# A minibinder for the helix and sheet face of RNase P subunit p20

The binder covers a patch where a helix of the target lies beside the edge of a β-sheet. Nonpolar side chains line the groove between them, while a loop, polar side chains and exposed backbone form its rim. The target is human ribonuclease P protein subunit p20, part of the enzyme that trims the 5′ leader from precursor tRNA.

Target sequence: MAENREPRGAVEAELDPVEYTLRKRLPSRLPRRPNDIYVNMKTDFKAQLARCQKLLDGGARGQNACSEIYIHGLGLAINRAINIALQLQAGSFGSLQVAANTSTVELVDELEPETDTREPLTRIRNNSAIHIRVFRVTPK

Starting binder, 65 residues: SRFSEREREYLEQARGFARHARRSGDPEDARRNYRALVRLLKANMPGEPSEAFDEELDRIEREMQ

The two are predicted to dock like this:
Amino acid sequence: MAENREPRGAVEAELDPVEYTLRKRLPSRLPRRPNDIYVNMKTDFKAQLARCQKLLDGGARGQNACSEIYIHGLGLAINRAINIALQLQAGSFGSLQVAANTSTVELVDELEPETDTREPLTRIRNNSAIHIRVFRVTPK
Amino acid sequence: SRFSEREREYLEQARGFARHARRSGDPEDARRNYRALVRLLKANMPGEPSEAFDEELDRIEREMQ
């Protein structure tokens, strides 16, 4: 039996739902720093954008402003993460730059069979992630 | 060389992304995300990207399909 995940991952995307139901998806491990923003599709876009802007601007007089933040997007959230970064940059009048790095995040799915005659299946799949550093630059 | 230092760095990021995205479960999401990445990289290019850079980005995208 080949242990190549690519065929199982591709085939699993076409899985017959009559035979299996997704029971839960285990969380990925992501960095946990105060200036890390994890984009999701459930929270309002403007709210996530405003949070990023607030971190970069700081308080009322700029106190505790972050010189950089990291915006992380996984799977469907990648497009949103990129759009947030582009909007921050566009509104910055040249004071912000962005740098992107990509990675793969391992997701572990637990699949419950529709019948009691089969055992539960654990599926391991990879998902794309983006990590966007948004940072303040000095005028040149 | 064929590419500037910034272009090489961005192409390395694009290739890595495309490689990982090909292993994702949804090809349409992967392609949409790749195109978004390309927009981000080009927005941060210090000058006009070369034709070779654009052609290589297109080639990488075609390999995802």

All structures and binding outcomes here are computed predictions, and none has been measured.

In the starting model, the binder's second helix runs along the groove. Its L40 sits among target I82, L86, V98 and I132, and its A36 lies against the target helix. Binder N33 hydrogen-bonds at one end of the groove and N44 at the other. The binder's first helix adds Q13, F17 and H20 along the sheet.

Each step changes the current lead, meaning the best design so far, and is compared with it. Substitutions are always in the binder, and residues numbered above 65 always belong to the target.

## The middle of the second helix

Step 1 is A36→V, which is predicted to make the binder bind the target worse. The alanine rests against N79 and I82 of the target helix. With valine, the model cannot place the binder reliably, so there are no new contacts to compare. A plausible inference is that the helices approach closely enough here to admit a methyl group but not a branched side chain. A36 stays.

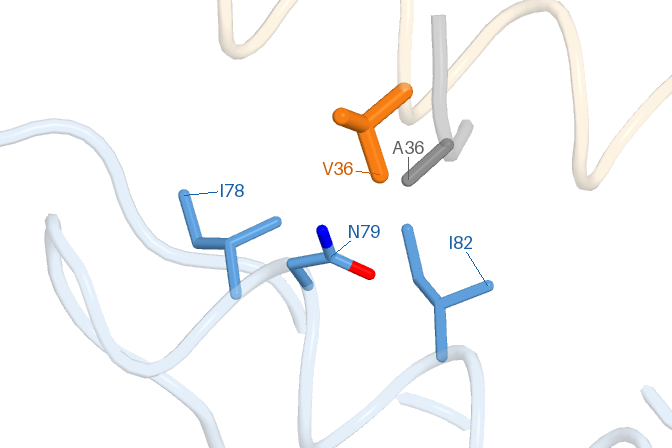
A36→V beside target I78, N79 and I82, with the old side chain in gray, the new one in orange and target residues in blue. Dashes in these pictures mark polar contacts in a single prediction; the text follows the consensus of the predictions, so the two can differ.

In step 2, the L41→F variant is modelled to engage the target far more strongly than the current lead does. Neither leucine nor phenylalanine keeps a consistent contact with the target at this stage. Nearby, binder L37 comes to rest on target T102, and binder L40 loses touch with I132. The larger ring may alter how the second helix sits, but these small shifts do not explain so large a gain. F41 is carried forward.

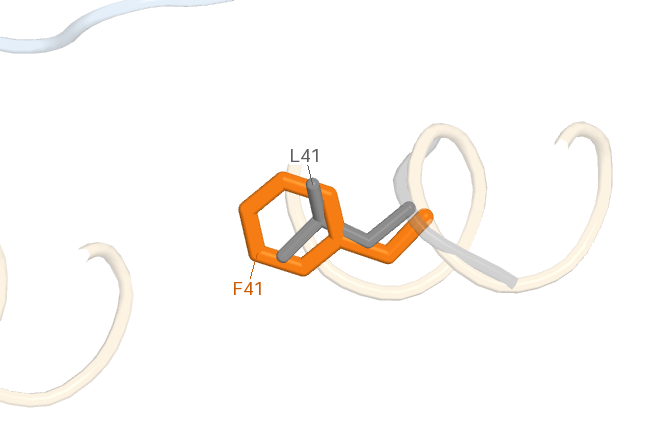
L41→F, with no target residue near enough to be drawn.

## The sheet edge and the binder's N-terminus

For step 3, N44→Q, the predicted effect on binding is strongly favorable. The asparagine hydrogen-bonds to target Q89 and to the backbone of V98, and also leans on V98. Glutamine keeps the Q89 bond and the packing but gives up the backbone bond. Its extra methylene may let the amide reach Q89 with less strain, though the contacts alone do not account for the improvement. Q44 joins F41 in the current lead.

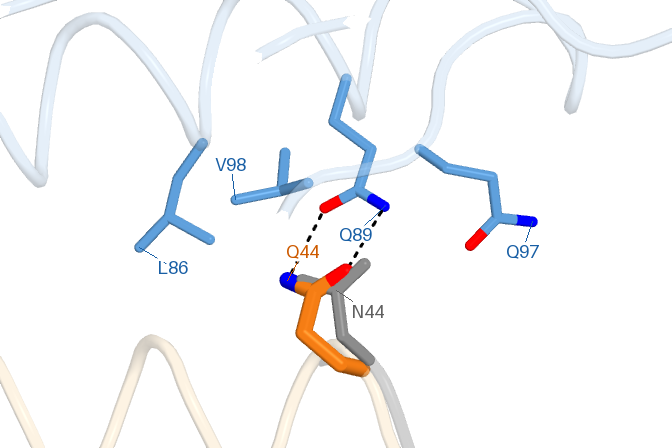
N44→Q with target L86, Q89, Q97 and V98.

Following R2→E in step 4, the binder is expected to hold the target about as tightly as the current lead. Position 2 lies in the loop at the binder's N-terminus, and neither side chain has a lasting contact with the target, which probably explains why reversing the charge matters so little. Binder Q44 picks up a hydrogen bond to the V98 backbone, with no evident benefit. R2 is retained.

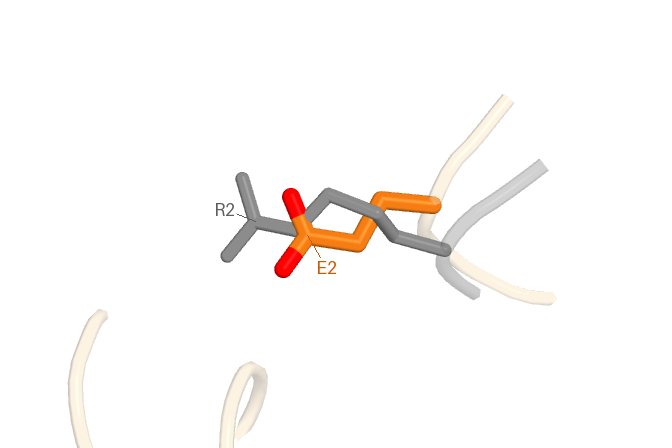
R2→E, with no target residue within drawing distance.

## The two ends of the groove

Step 5 combines E9→S, H20→E, R32→H and N33→L, which together make predicted binding far worse. In the first helix, position 9 stays clear of the target, and position 20 only grazes it before and after. In the second helix, R32 lies against target N79, whereas histidine hardly reaches it. N33 hydrogen-bonds to the backbone of target G75 and N79 while touching I78, and leucine keeps only the I78 contact.

Farther along, binder L37 and L40 change partners and Q44 loses its bond to Q89. Leaving target backbone without the asparagine's amide is a plausible cost, but this step cannot separate the substitutions. None is kept.

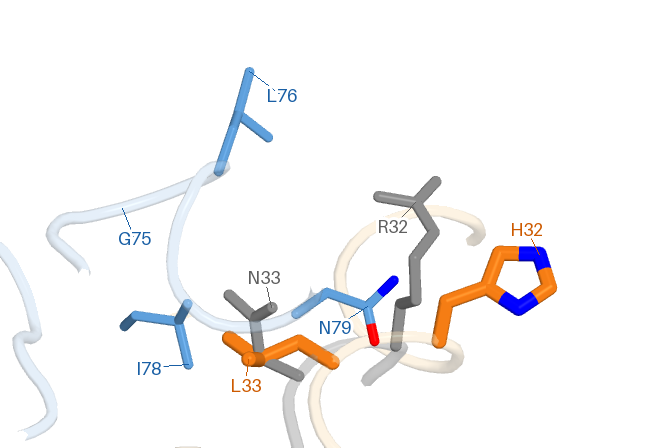
N33→L and R32→H near target G75, L76, I78 and N79.

The Q44→F variant of step 6 probably engages the target less strongly than the current lead, according to the prediction. The ring gives up the hydrogen bond to target Q89 and spreads over Q89, L96, Q97 and V98, while the residue's backbone bonds to Q97. Binder R6 and Y10 also reach Q97.

Toward the other end, binder Q13 loses its bond to the T102 backbone, F17 leaves I78 and D29 leaves L76. The bulky ring may tip the binder toward one end of the site at the expense of the other. Q44 stays.

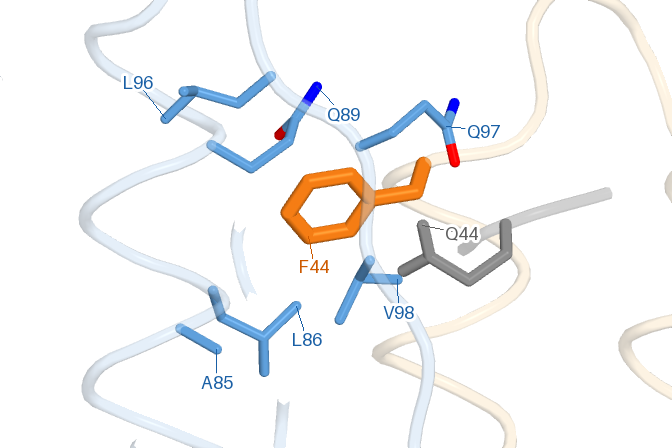
Q44→F among target A85, L86, Q89, L96, Q97 and V98.

Step 7 brings H20→N, R32→E, N33→L and E63→Q, and their computed effect on binding is unfavorable. Where H20 only brushes target T104 and S128, asparagine hydrogen-bonds to both. Binder R23 also gains a salt bridge to target E12, and binder S24 bonds to the N126 backbone.

Against that, E32 loses the arginine's contact with N79, L33 rests on I78 and N79 without the backbone hydrogen bonds, and binder A36 comes off I82. Position 63, in the third helix, stays out of the interface. The new polar contacts seem unable to offset the losses along the second helix, and the set is dropped.

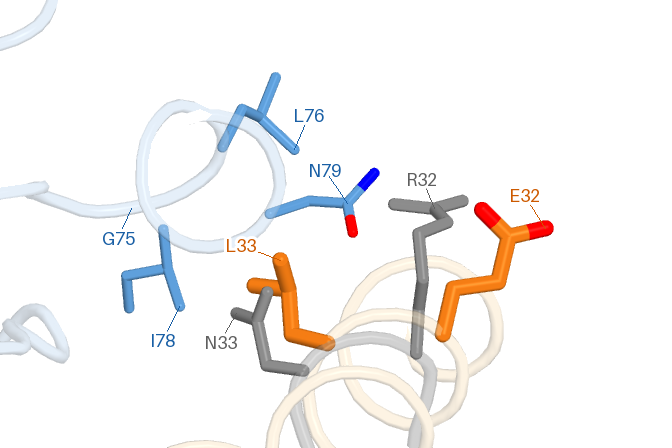
N33→L and R32→E near target G75, L76, I78 and N79.

After step 8, which combines S24→A, Q44→A, E51→R and E63→Q, the binder is predicted to bind slightly more tightly. A24 gives up the serine's faint contact with target N126, N127 and S128. Positions 51 and 63, both in the third helix, have no regular target contact in either form. A44 loses the hydrogen bond to Q89 but still touches V98.

Binder L40 moves off L86 and onto A100, I130 and I132 of the sheet, while F17 leaves T102. A small residue at 44 may let the leucine settle farther into the groove, although no single substitution can be credited. All four enter the current lead.

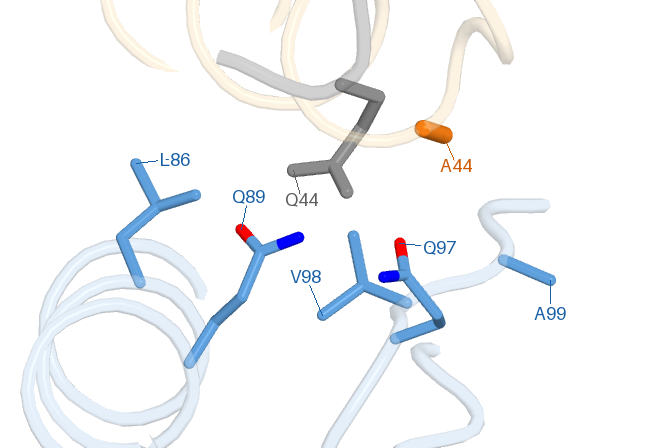
Q44→A with target L86, Q89, Q97, V98 and A99.

## The start of the target helix and the groove floor

In step 9, N33→S makes the binder bind worse in the model. Serine is polar but shorter than asparagine, and it merely skims target N79 and I82. The backbone hydrogen bonds to G75 and N79 disappear, as does the packing on I78. Binder D29 loses L76, and R32 and A36 lose N79, though L37 gains I82. Polarity alone appears insufficient without the amide's reach and shape. N33 is retained.

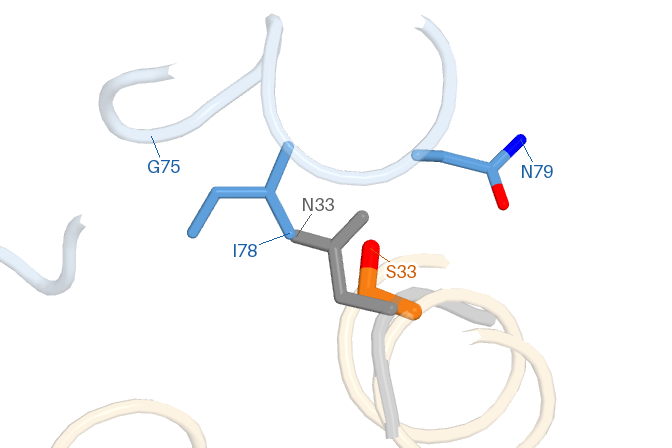
N33→S beside target G75, I78 and N79.

The L40→M variant in step 10 is predicted to engage the target less strongly than the current lead. Leucine bridges I82 on the target helix and V98, A100, I130 and I132 on the sheet. Methionine trades I130 for L86, and binder F41 loses the contact it has by now made with A100. Both residues are hydrophobic, so the difference may lie in leucine's branched shape or in the cost of ordering a more flexible chain. L40 stays.

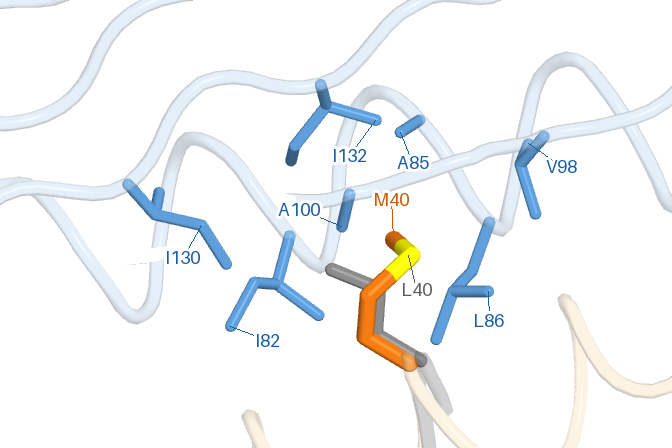
L40→M among target I82, A85, L86, V98, A100, I130 and I132.

Step 11 is N33→L alone, and its predicted effect on binding is strongly unfavorable. Leucine is close to asparagine in size and lies against target I78 and N79, but its side chain cannot hydrogen-bond to the backbone there. Binder D29 and R32 lose their contacts with L76 and N79. The first helix also adjusts: Q13 swaps a bond to T102 for one to N101, F17 regains T102, and A24 forms a backbone bond with target E3.

This substitution is enough by itself to cause a large loss, which suggests that it contributes in steps 5 and 7. Together with the serine result, it points to the amide's hydrogen bonds as the important feature. The current lead is unchanged.

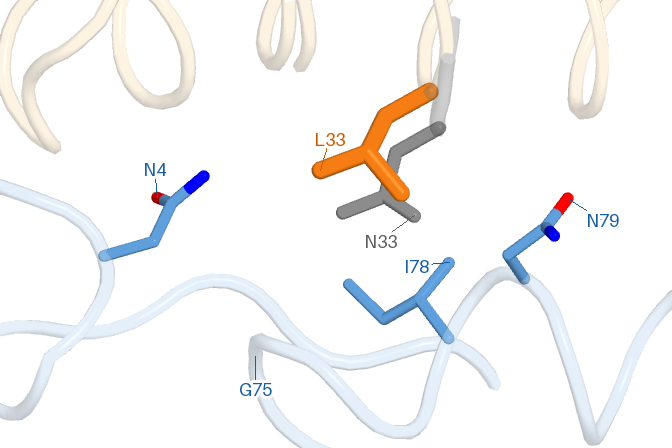
N33→L with target N4, G75, I78 and N79.

## The rim of the groove

Step 12, A44→I, makes computed binding worse. Alanine touches target V98, and isoleucine extends that contact to A99. Meanwhile binder L40 withdraws from V98, A100 and I130 and returns to L86, and F17 regains T102. As with phenylalanine at this position, a bulky hydrophobic side chain seems to gain local contact while disturbing the fit elsewhere, something the flexible, polar glutamine may avoid. A44 is kept.

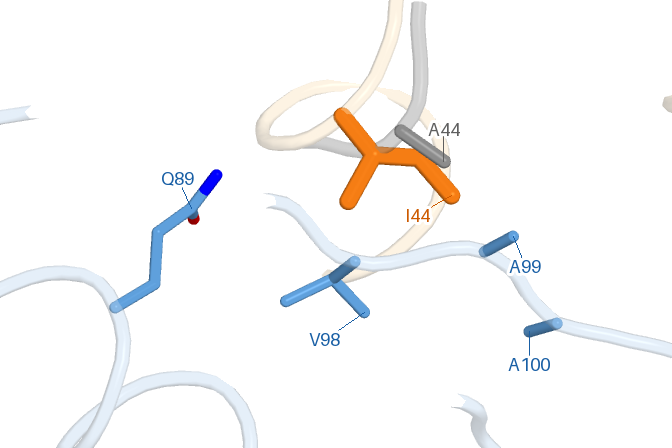
A44→I beside target Q89, V98, A99 and A100.

Following D29→Y in step 13, the binder is expected to bind about as tightly as the current lead. The aspartate, early in the second helix, touches target L76. Tyrosine covers both G75 and L76 of that loop and hydrogen-bonds to their backbone. Binder Y10 gains A100, and R23 forms a salt bridge with target E6. However, N33 loses its backbone bonds to G75 and N79, and R32 leaves N79. The new contacts may simply replace the old ones, and D29 stays.

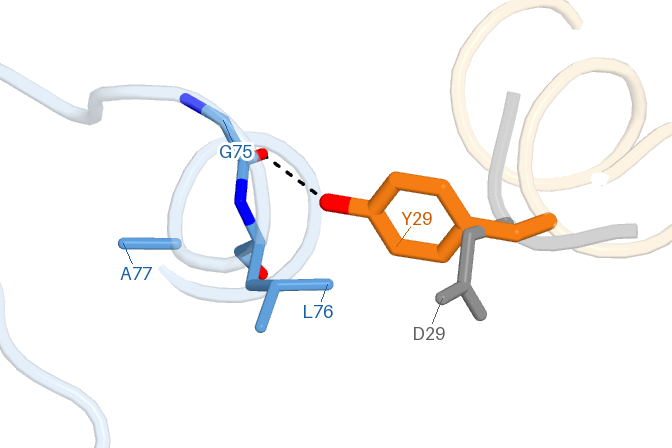
D29→Y with target G75, L76 and A77.

In step 14, the F41→L variant, which restores the starting residue, is modelled to engage the target about as strongly as the current lead. Phenylalanine rests on target A100, which leucine only just reaches. Binder Q13 gains a bond to N101 and F17 touches T102, while D29 and R32 lose L76 and N79. The contacts do not explain the contrast with step 2, but the substitutions adopted since then may have made the ring less important. F41 remains.

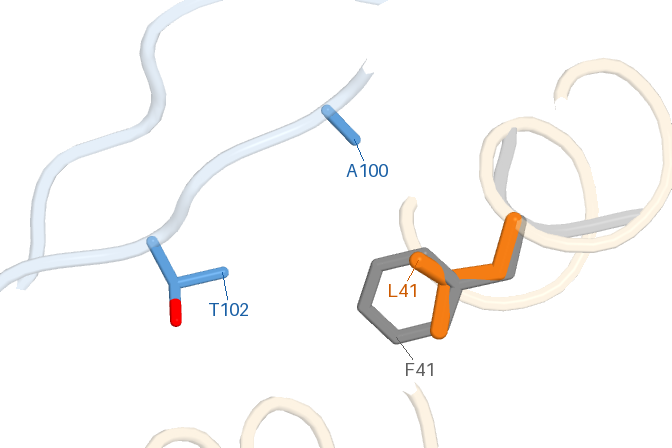
F41→L beside target A100 and T102.

## The whole interface

The best design is the lead from step 8, which differs from the start by S24→A, L41→F, N44→A, E51→R and E63→Q. It is predicted to bind far better than the starting design, and its interface is modelled with confidence.

Final binder: SRFSEREREYLEQARGFARHARRAGDPEDARRNYRALVRLFKAAMPGEPSRAFDEELDRIERQMQ

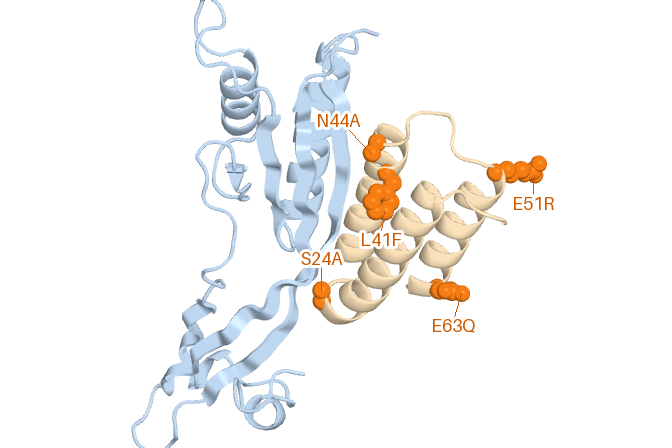
The final complex, with the target in pale blue, the binder in pale orange and the side chains that differ from the start as orange spheres.

The predictions favor a helix laid along the groove and anchored at binder positions 33, 36 and 40. Position 33 calls for asparagine, whose amide reaches the backbone of target G75 and N79. Position 36 suits a small alanine against the target helix, and position 40 a leucine that spans I82 and the sheet. Around this core, binder Q13 and R39 hydrogen-bond to T102 and N83 respectively, while F17, D29, R32 and L37 add packing.

At binder position 44, the predictions prefer glutamine to asparagine, and alanine also serves, though it is introduced only alongside other substitutions. Phenylalanine at 41 helps greatly in the starting design, but leucine does about as well in the final one. The changes to avoid are leucine or serine at 33, valine at 36, methionine at 40, and isoleucine or probably phenylalanine at 44. Extra contacts on the rim bring no predicted gain when they come at the expense of the groove's existing hydrogen bonds and packing.